The binder covers a patch of hypoxanthine phosphoribosyltransferase from Blepharisma stoltei where a helix lies beside a strand and nearby loops. This surface mixes hydrophobic side chains with charged ones, many of them positive.

Target sequence: MERQGDYVYIEDGAYTSANLLCIPEKYKAYIDLVFISKGQIEDRILRLAETLTSESKTRSIALIVILRGAFRFAKDLVDGIDRACYKEQFVYTIDFIRARSYVGQTQHDIILEGLDALDLEGKEVVIVEDLVDSGNTLSRVASIIREKNPASLKICVLIYKRNPENTRIVPDHIGFSVPNEWIIGYHTDYNNYFRDLPHICLLNDAGKEEFRTK

Starting binder, a 71-residue minibinder: SRVLQRFLTFVLKDDEAFDLFYRHEEAREQGSPEVEVLRAQLKALFERFLRANGIEVTDENRAIVENFLRQ

Predicted structure:
Amino acid sequence: MERQGDYVYIEDGAYTSANLLCIPEKYKAYIDLVFISKGQIEDRILRLAETLTSESKTRSIALIVILRGAFRFAKDLVDGIDRACYKEQFVYTIDFIRARSYVGQTQHDIILEGLDALDLEGKEVVIVEDLVDSGNTLSRVASIIREKNPASLKICVLIYKRNPENTRIVPDHIGFSVPNEWIIGYHTDYNNYFRDLPHICLLNDAGKEEFRTK
Amino acid sequence: SRVLQRFLTFVLKDDEAFDLFYRHEEAREQGSPEVEVLRAQLKALFERFLRANGIEVTDENRAIVENFLRQ
């Protein structure tokens, strides 16, 4: 596991006490420790946007956003691209694809929607995902996109979870490398709660109990 | 489609459209009946987007967003 790279590495056990940051009152009982503050997230995304634009050879990228989780990250990323390229000729396109589990049959598979119809030949393609855990979804999406003969394919993720079971995907651009913990905030959730928490946090045991699956 | 890509860029950059689309995707994943109301609202938003951008509202354009929202 690489501890130093072109991303912010959050060490195991390295947290900020939530008491030192602005936490919504409704969540205070469930958050003791913060991995990444809102300000760090915002600044890192601006830097990622600069990286994507500076490395582009055609001055054009096709963003493939994986719904639903990457929607906020994609918004902040394109705002960063617009900022970085305000005085330049740079173009991007956006397509959304969906990944969902197939349930109710004899097997549990990932179903990808919106990908087959895309014309990506000869384009600089960037897959946008908010969090990589197992890497299974990204591996499938990347494989299909490679078959469409893009000029290049890069994977940009905001959060790379150091999950030892992920043997398939190392993204090209990582915002933050974090411990293998259940994280919440910045549109990541626990059972649909905590999406509006502005920081990326560790959910404490009280929160795991209170918001357990109904 | 180029029209759909322009609409999705608008959705990503407009806070109200962003929230509406996110709620649609959440309802869709959960199998919630709310998804039908949210889809109707998104289709109406798309037609307003077309008019605001001088693009004719045609059966073809309606089908493009309908198919996208249902996939």

All structures and outcomes here come from computation, not from binding measurements. Each variant carries one mutation and is compared with the parent, the best design so far.

## Variant 1: Q71→R

The binder's Q71, in a loop at the chain's end, makes a backbone hydrogen bond with target R98. True or false: Q71→R is predicted to outperform the parent in binding.

Result: False, the two are predicted to tie, and the parent stays. Arginine keeps the bond while placing its positive charge near R98. A backbone bond probably depends little on the side chain.

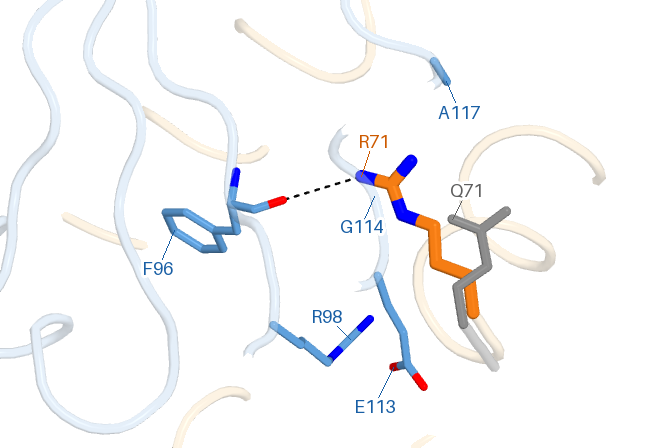
Q71→R near target F96, R98 and E113, with the old side chain gray, the new one orange and target residues blue. Dashes in these pictures mark polar contacts in a single prediction; the discussion ignores those that don't recur across predictions.

## Variant 2: L12→F

In the binder's first helix, L12 nestles among target F71, A74, K75, V78 and F96. Can you tell whether L12→F improves or worsens predicted binding?

Result: It worsens it greatly. Phenylalanine keeps those neighbors and adds target I94, but binder Q5 and T9 lose contacts along the target's strand. The ring may be too bulky to let the helix settle.

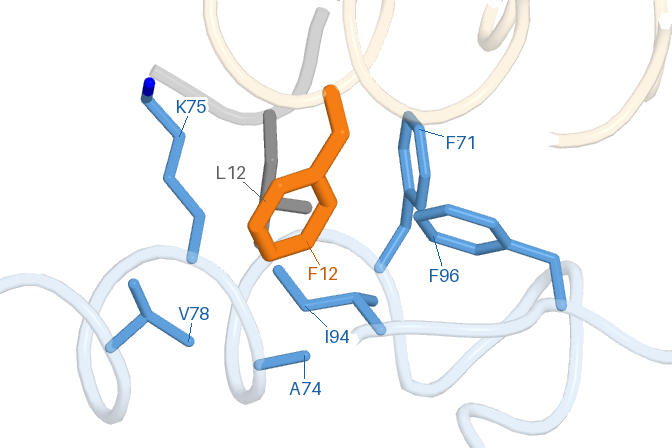
L12→F among target F71, A74, K75, V78, I94 and F96.

## Variant 3: F21→Q

The binder's F21, in the second helix, rests against target L67, F71 and F96. Would F21→Q disrupt binding in the model?

Result: Yes, predicted binding weakens. Glutamine finds no lasting contact, and the binder shifts on the target. A polar amide is probably a poor substitute for a ring on this oily patch.

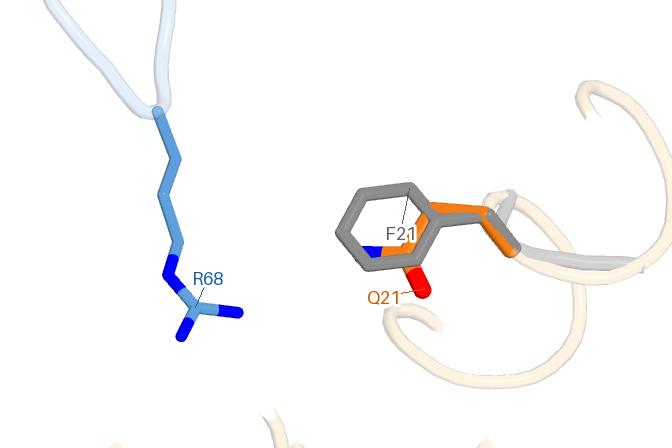
F21→Q near target R68, with the old binder overlaid on the new pose.

## Variant 4: F18→Y

Also in the second helix, binder F18 lies against target F71, R72, K75 and H187. True or false: F18→Y is expected to bind better than the parent.

Result: False, it is expected to underperform. Tyrosine loses H187, and binder F21 loses touch with target F96. The added hydroxyl gains no hydrogen bond to the target and may fit awkwardly.

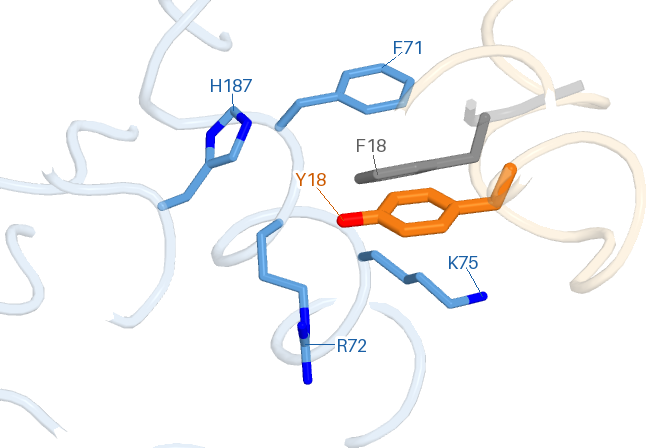
F18→Y beside target F71, R72, K75 and H187.

## Variant 5: L69→Q

The binder's L69, in the fourth helix, only grazes target R98. Does L69→Q improve or worsen computed binding?

Result: Neither; it looks neutral, and the parent stays. Glutamine remains just as peripheral, which probably explains the tolerance, although some first-helix contacts rearrange.

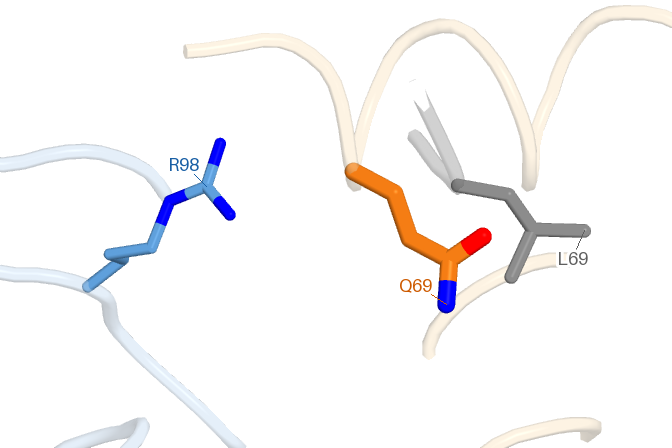
L69→Q near target R98, with the old binder overlaid on the new pose.

## Variant 6: Y22→D

In the second helix, binder Y22 hydrogen-bonds to target R68 and leans on R68, F71, H187 and R195. Would Y22→D disrupt predicted binding?

Result: No, it enhances predicted binding, and this variant becomes the parent. Aspartate still touches F71 and forms salt bridges with R68 and R195. A negative charge seems to suit these arginines better than a large ring does.

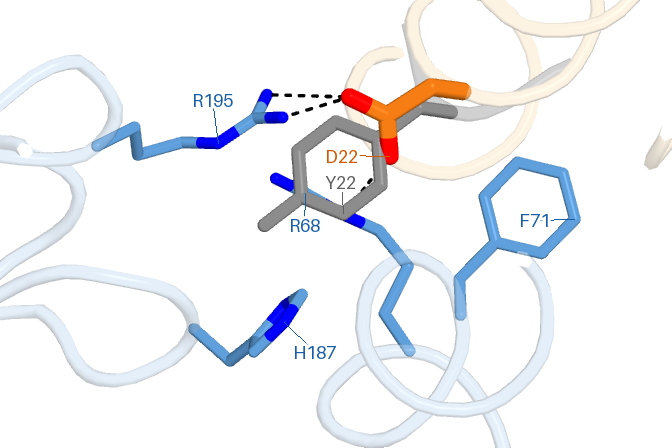
Y22→D with target R68, F71, H187 and R195.

## Variant 7: F18→W

In the new parent, binder F18 touches target F71, R72 and K75. True or false: F18→W would outperform the parent in modelled binding.

Result: True, it is predicted to bind better, and W18 joins D22 in the parent. Tryptophan reaches target H187 and hydrogen-bonds to the backbone of F71. Its broader ring and NH donor probably help, even though binder D22 and E26 lose their salt bridges to target R195.

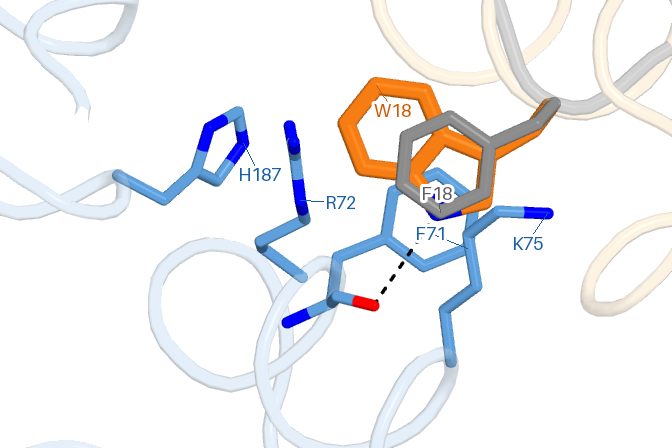
F18→W beside target F71, R72, K75 and H187.

## Variant 8: K13→H

The binder's K13, in the first helix, forms a salt bridge with target D82, touches V78 and makes a backbone hydrogen bond with K75. Can you tell whether K13→H helps or hurts predicted binding?

Result: It hurts badly. Histidine retains only a hydrogen bond to D82, and binder W18 loses its newly gained contacts. Shorter and mostly uncharged, histidine probably cannot match lysine's reach or charge.

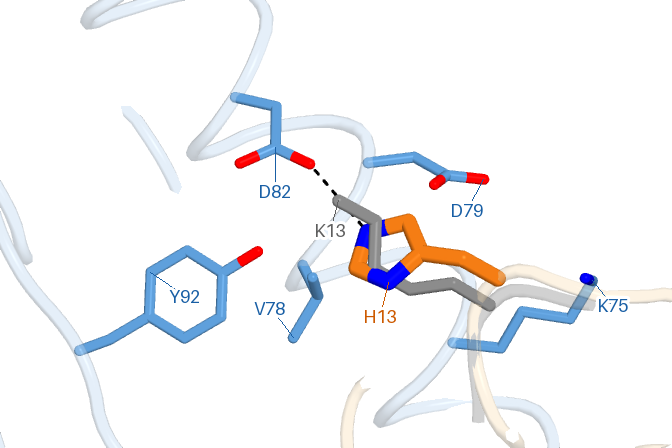
K13→H near target K75, V78, D82 and Y92.

## Variant 9: V11→I

In the first helix, binder V11 just brushes target F71. Would V11→I disrupt computed binding?

Result: Yes, computed binding falls sharply. Isoleucine now packs against F71, while hydrogen bonds from binder K13 to target K75 and from binder W18 to target F71 disappear. Crowding is possible, but the contacts do not clearly explain so large a drop.

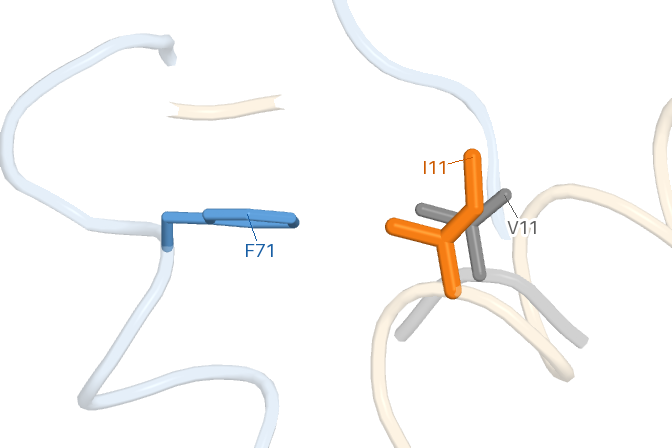
V11→I next to target F71.

## Variant 10: L12→Y

Binder L12 now sits among target F71, A74, K75, V78, I94 and F96. True or false: L12→Y is predicted to beat the parent in binding.

Result: False, it is predicted to bind far worse. Tyrosine hydrogen-bonds to the backbone of A74 and K75 but loses F71 and V78, and the binder moves. Together with phenylalanine, this suggests that the pocket has little room for an aromatic ring.

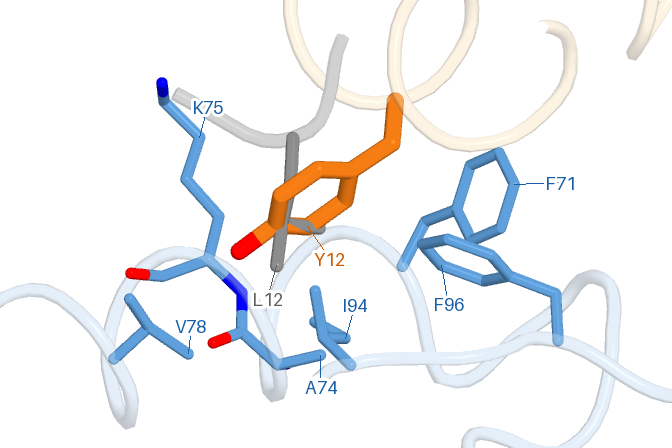
L12→Y among target F71, A74, K75, V78, I94 and F96.

## Variant 11: L8→A

The binder's L8, in the first helix, lies over target D95 and F96. Does L8→A improve or worsen expected binding?

Result: It improves it, and A8 is carried forward with W18 and D22. Alanine touches target I94 and F96, and binder V11 now packs against target F71 and F96. The smaller side chain probably lets the helix sit closer. The two hydrogen bonds lost with V11→I vanish here too, so they appear dispensable.

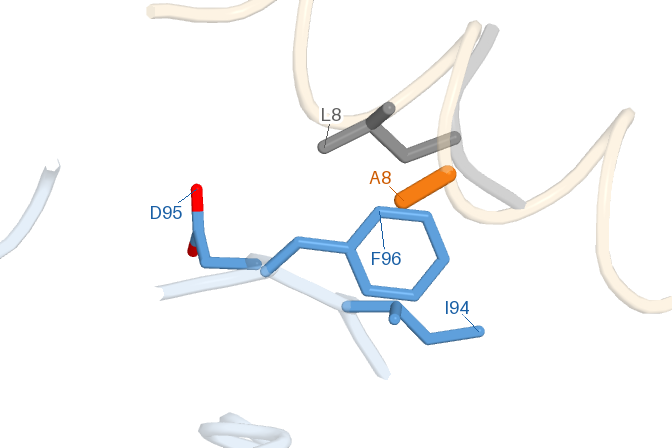
L8→A over target I94, D95 and F96.

## Variant 12: D15→P

Early in the second helix, binder D15 forms a salt bridge with target K75. Would D15→P disrupt binding in the model?

Result: Yes, predicted binding suffers severely. Proline holds no stable contact, and binder W18 and D22 both lose target H187. The missing charge, proline's constraint on the backbone, or both could be responsible.

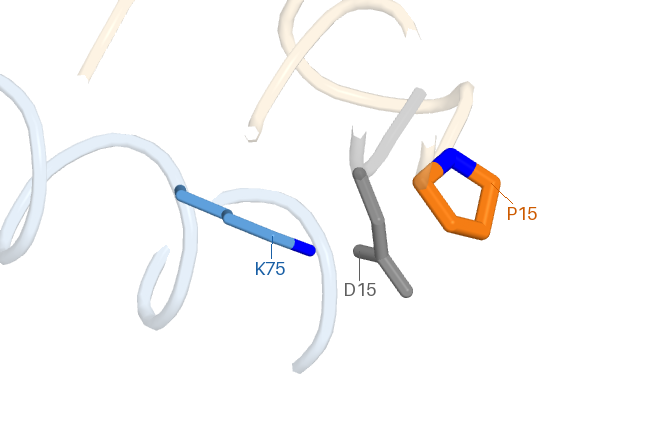
D15→P near target K75.

## Variant 13: A8→I

Binder A8 rests on target I94 and F96. True or false: A8→I is expected to outperform the parent in binding.

Result: False, it is expected to bind less well. Isoleucine touches the same residues, but binder V11 loses target F96. As with leucine, extra bulk here may hold the helix away from the strand.

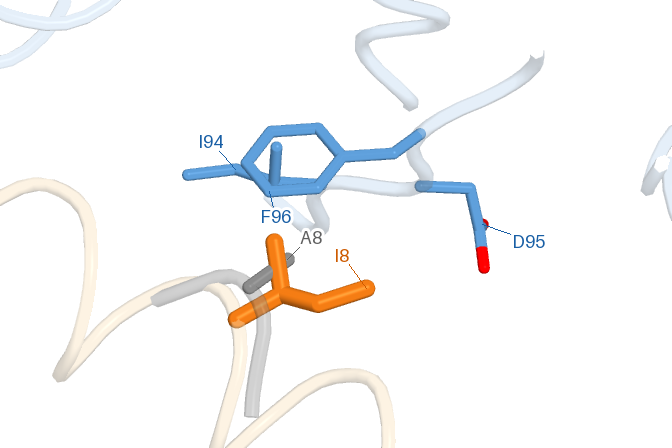
A8→I over target I94, D95 and F96.

## Variant 14: E25→Q

In the second helix, binder E25 lies against target R68 and forms a salt bridge with R98. Can you tell whether E25→Q strengthens or weakens predicted binding?

Result: Neither; the prediction is about the same, so E25 stays. Glutamine keeps the R68 contact without the salt bridge, suggesting that this charge pair contributes little.

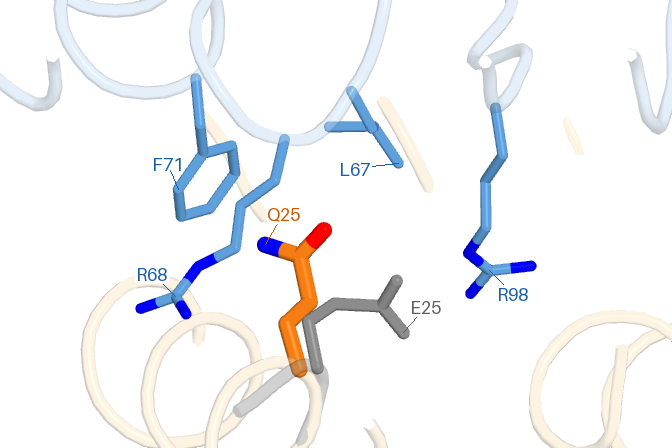
E25→Q near target L67, R68, F71 and R98.

## Variant 15: Q71→T

The binder's terminal Q71 now touches target E113. Would Q71→T disrupt modelled binding?

Result: No, modelled binding looks undisturbed, and the parent stays. Threonine trades that contact for a hydrogen bond to target R98. As with arginine, the chain's end seems to accommodate the change.

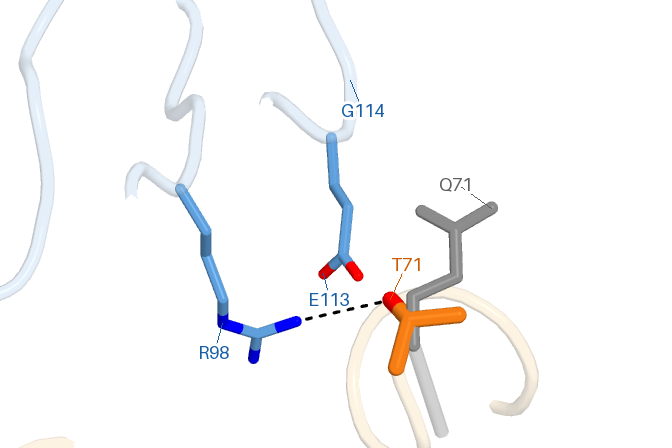
Q71→T near target R98, E113 and G114.

## What this target wants

The best design carries L8→A, F18→W and Y22→D, and is predicted to bind far better than the starting binder.

Final sequence: SRVLQRFATFVLKDDEAWDLFDRHEEAREQGSPEVEVLRAQLKALFERFLRANGIEVTDENRAIVENFLRQ

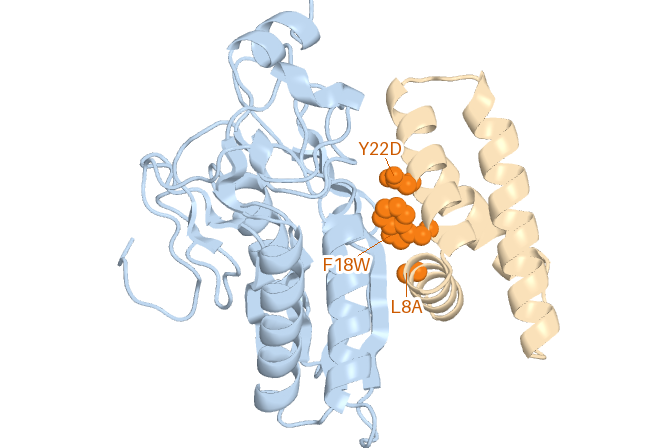
The final complex, with the target pale blue, the binder pale orange and the side chains that differ from the start as orange spheres.

The predictions favor a closely fitted hydrophobic center over target F71, I94 and F96. On the binder, that means a small alanine at 8, valine at 11, leucine at 12, tryptophan at 18 and phenylalanine at 21. Around this center they favor complementary charges: binder K13 facing target D82, binder D15 facing target K75, and binder D22 facing target R68. Binder positions 25, 69 and 71 tolerate the changes tried.

The predictions argue against added bulk at binder positions 8, 11 and 12, histidine at 13, proline at 15, tyrosine at 18 and glutamine at 21. A side chain that touches more of this target is not necessarily predicted to bind better, since its neighbors must still be able to settle into place.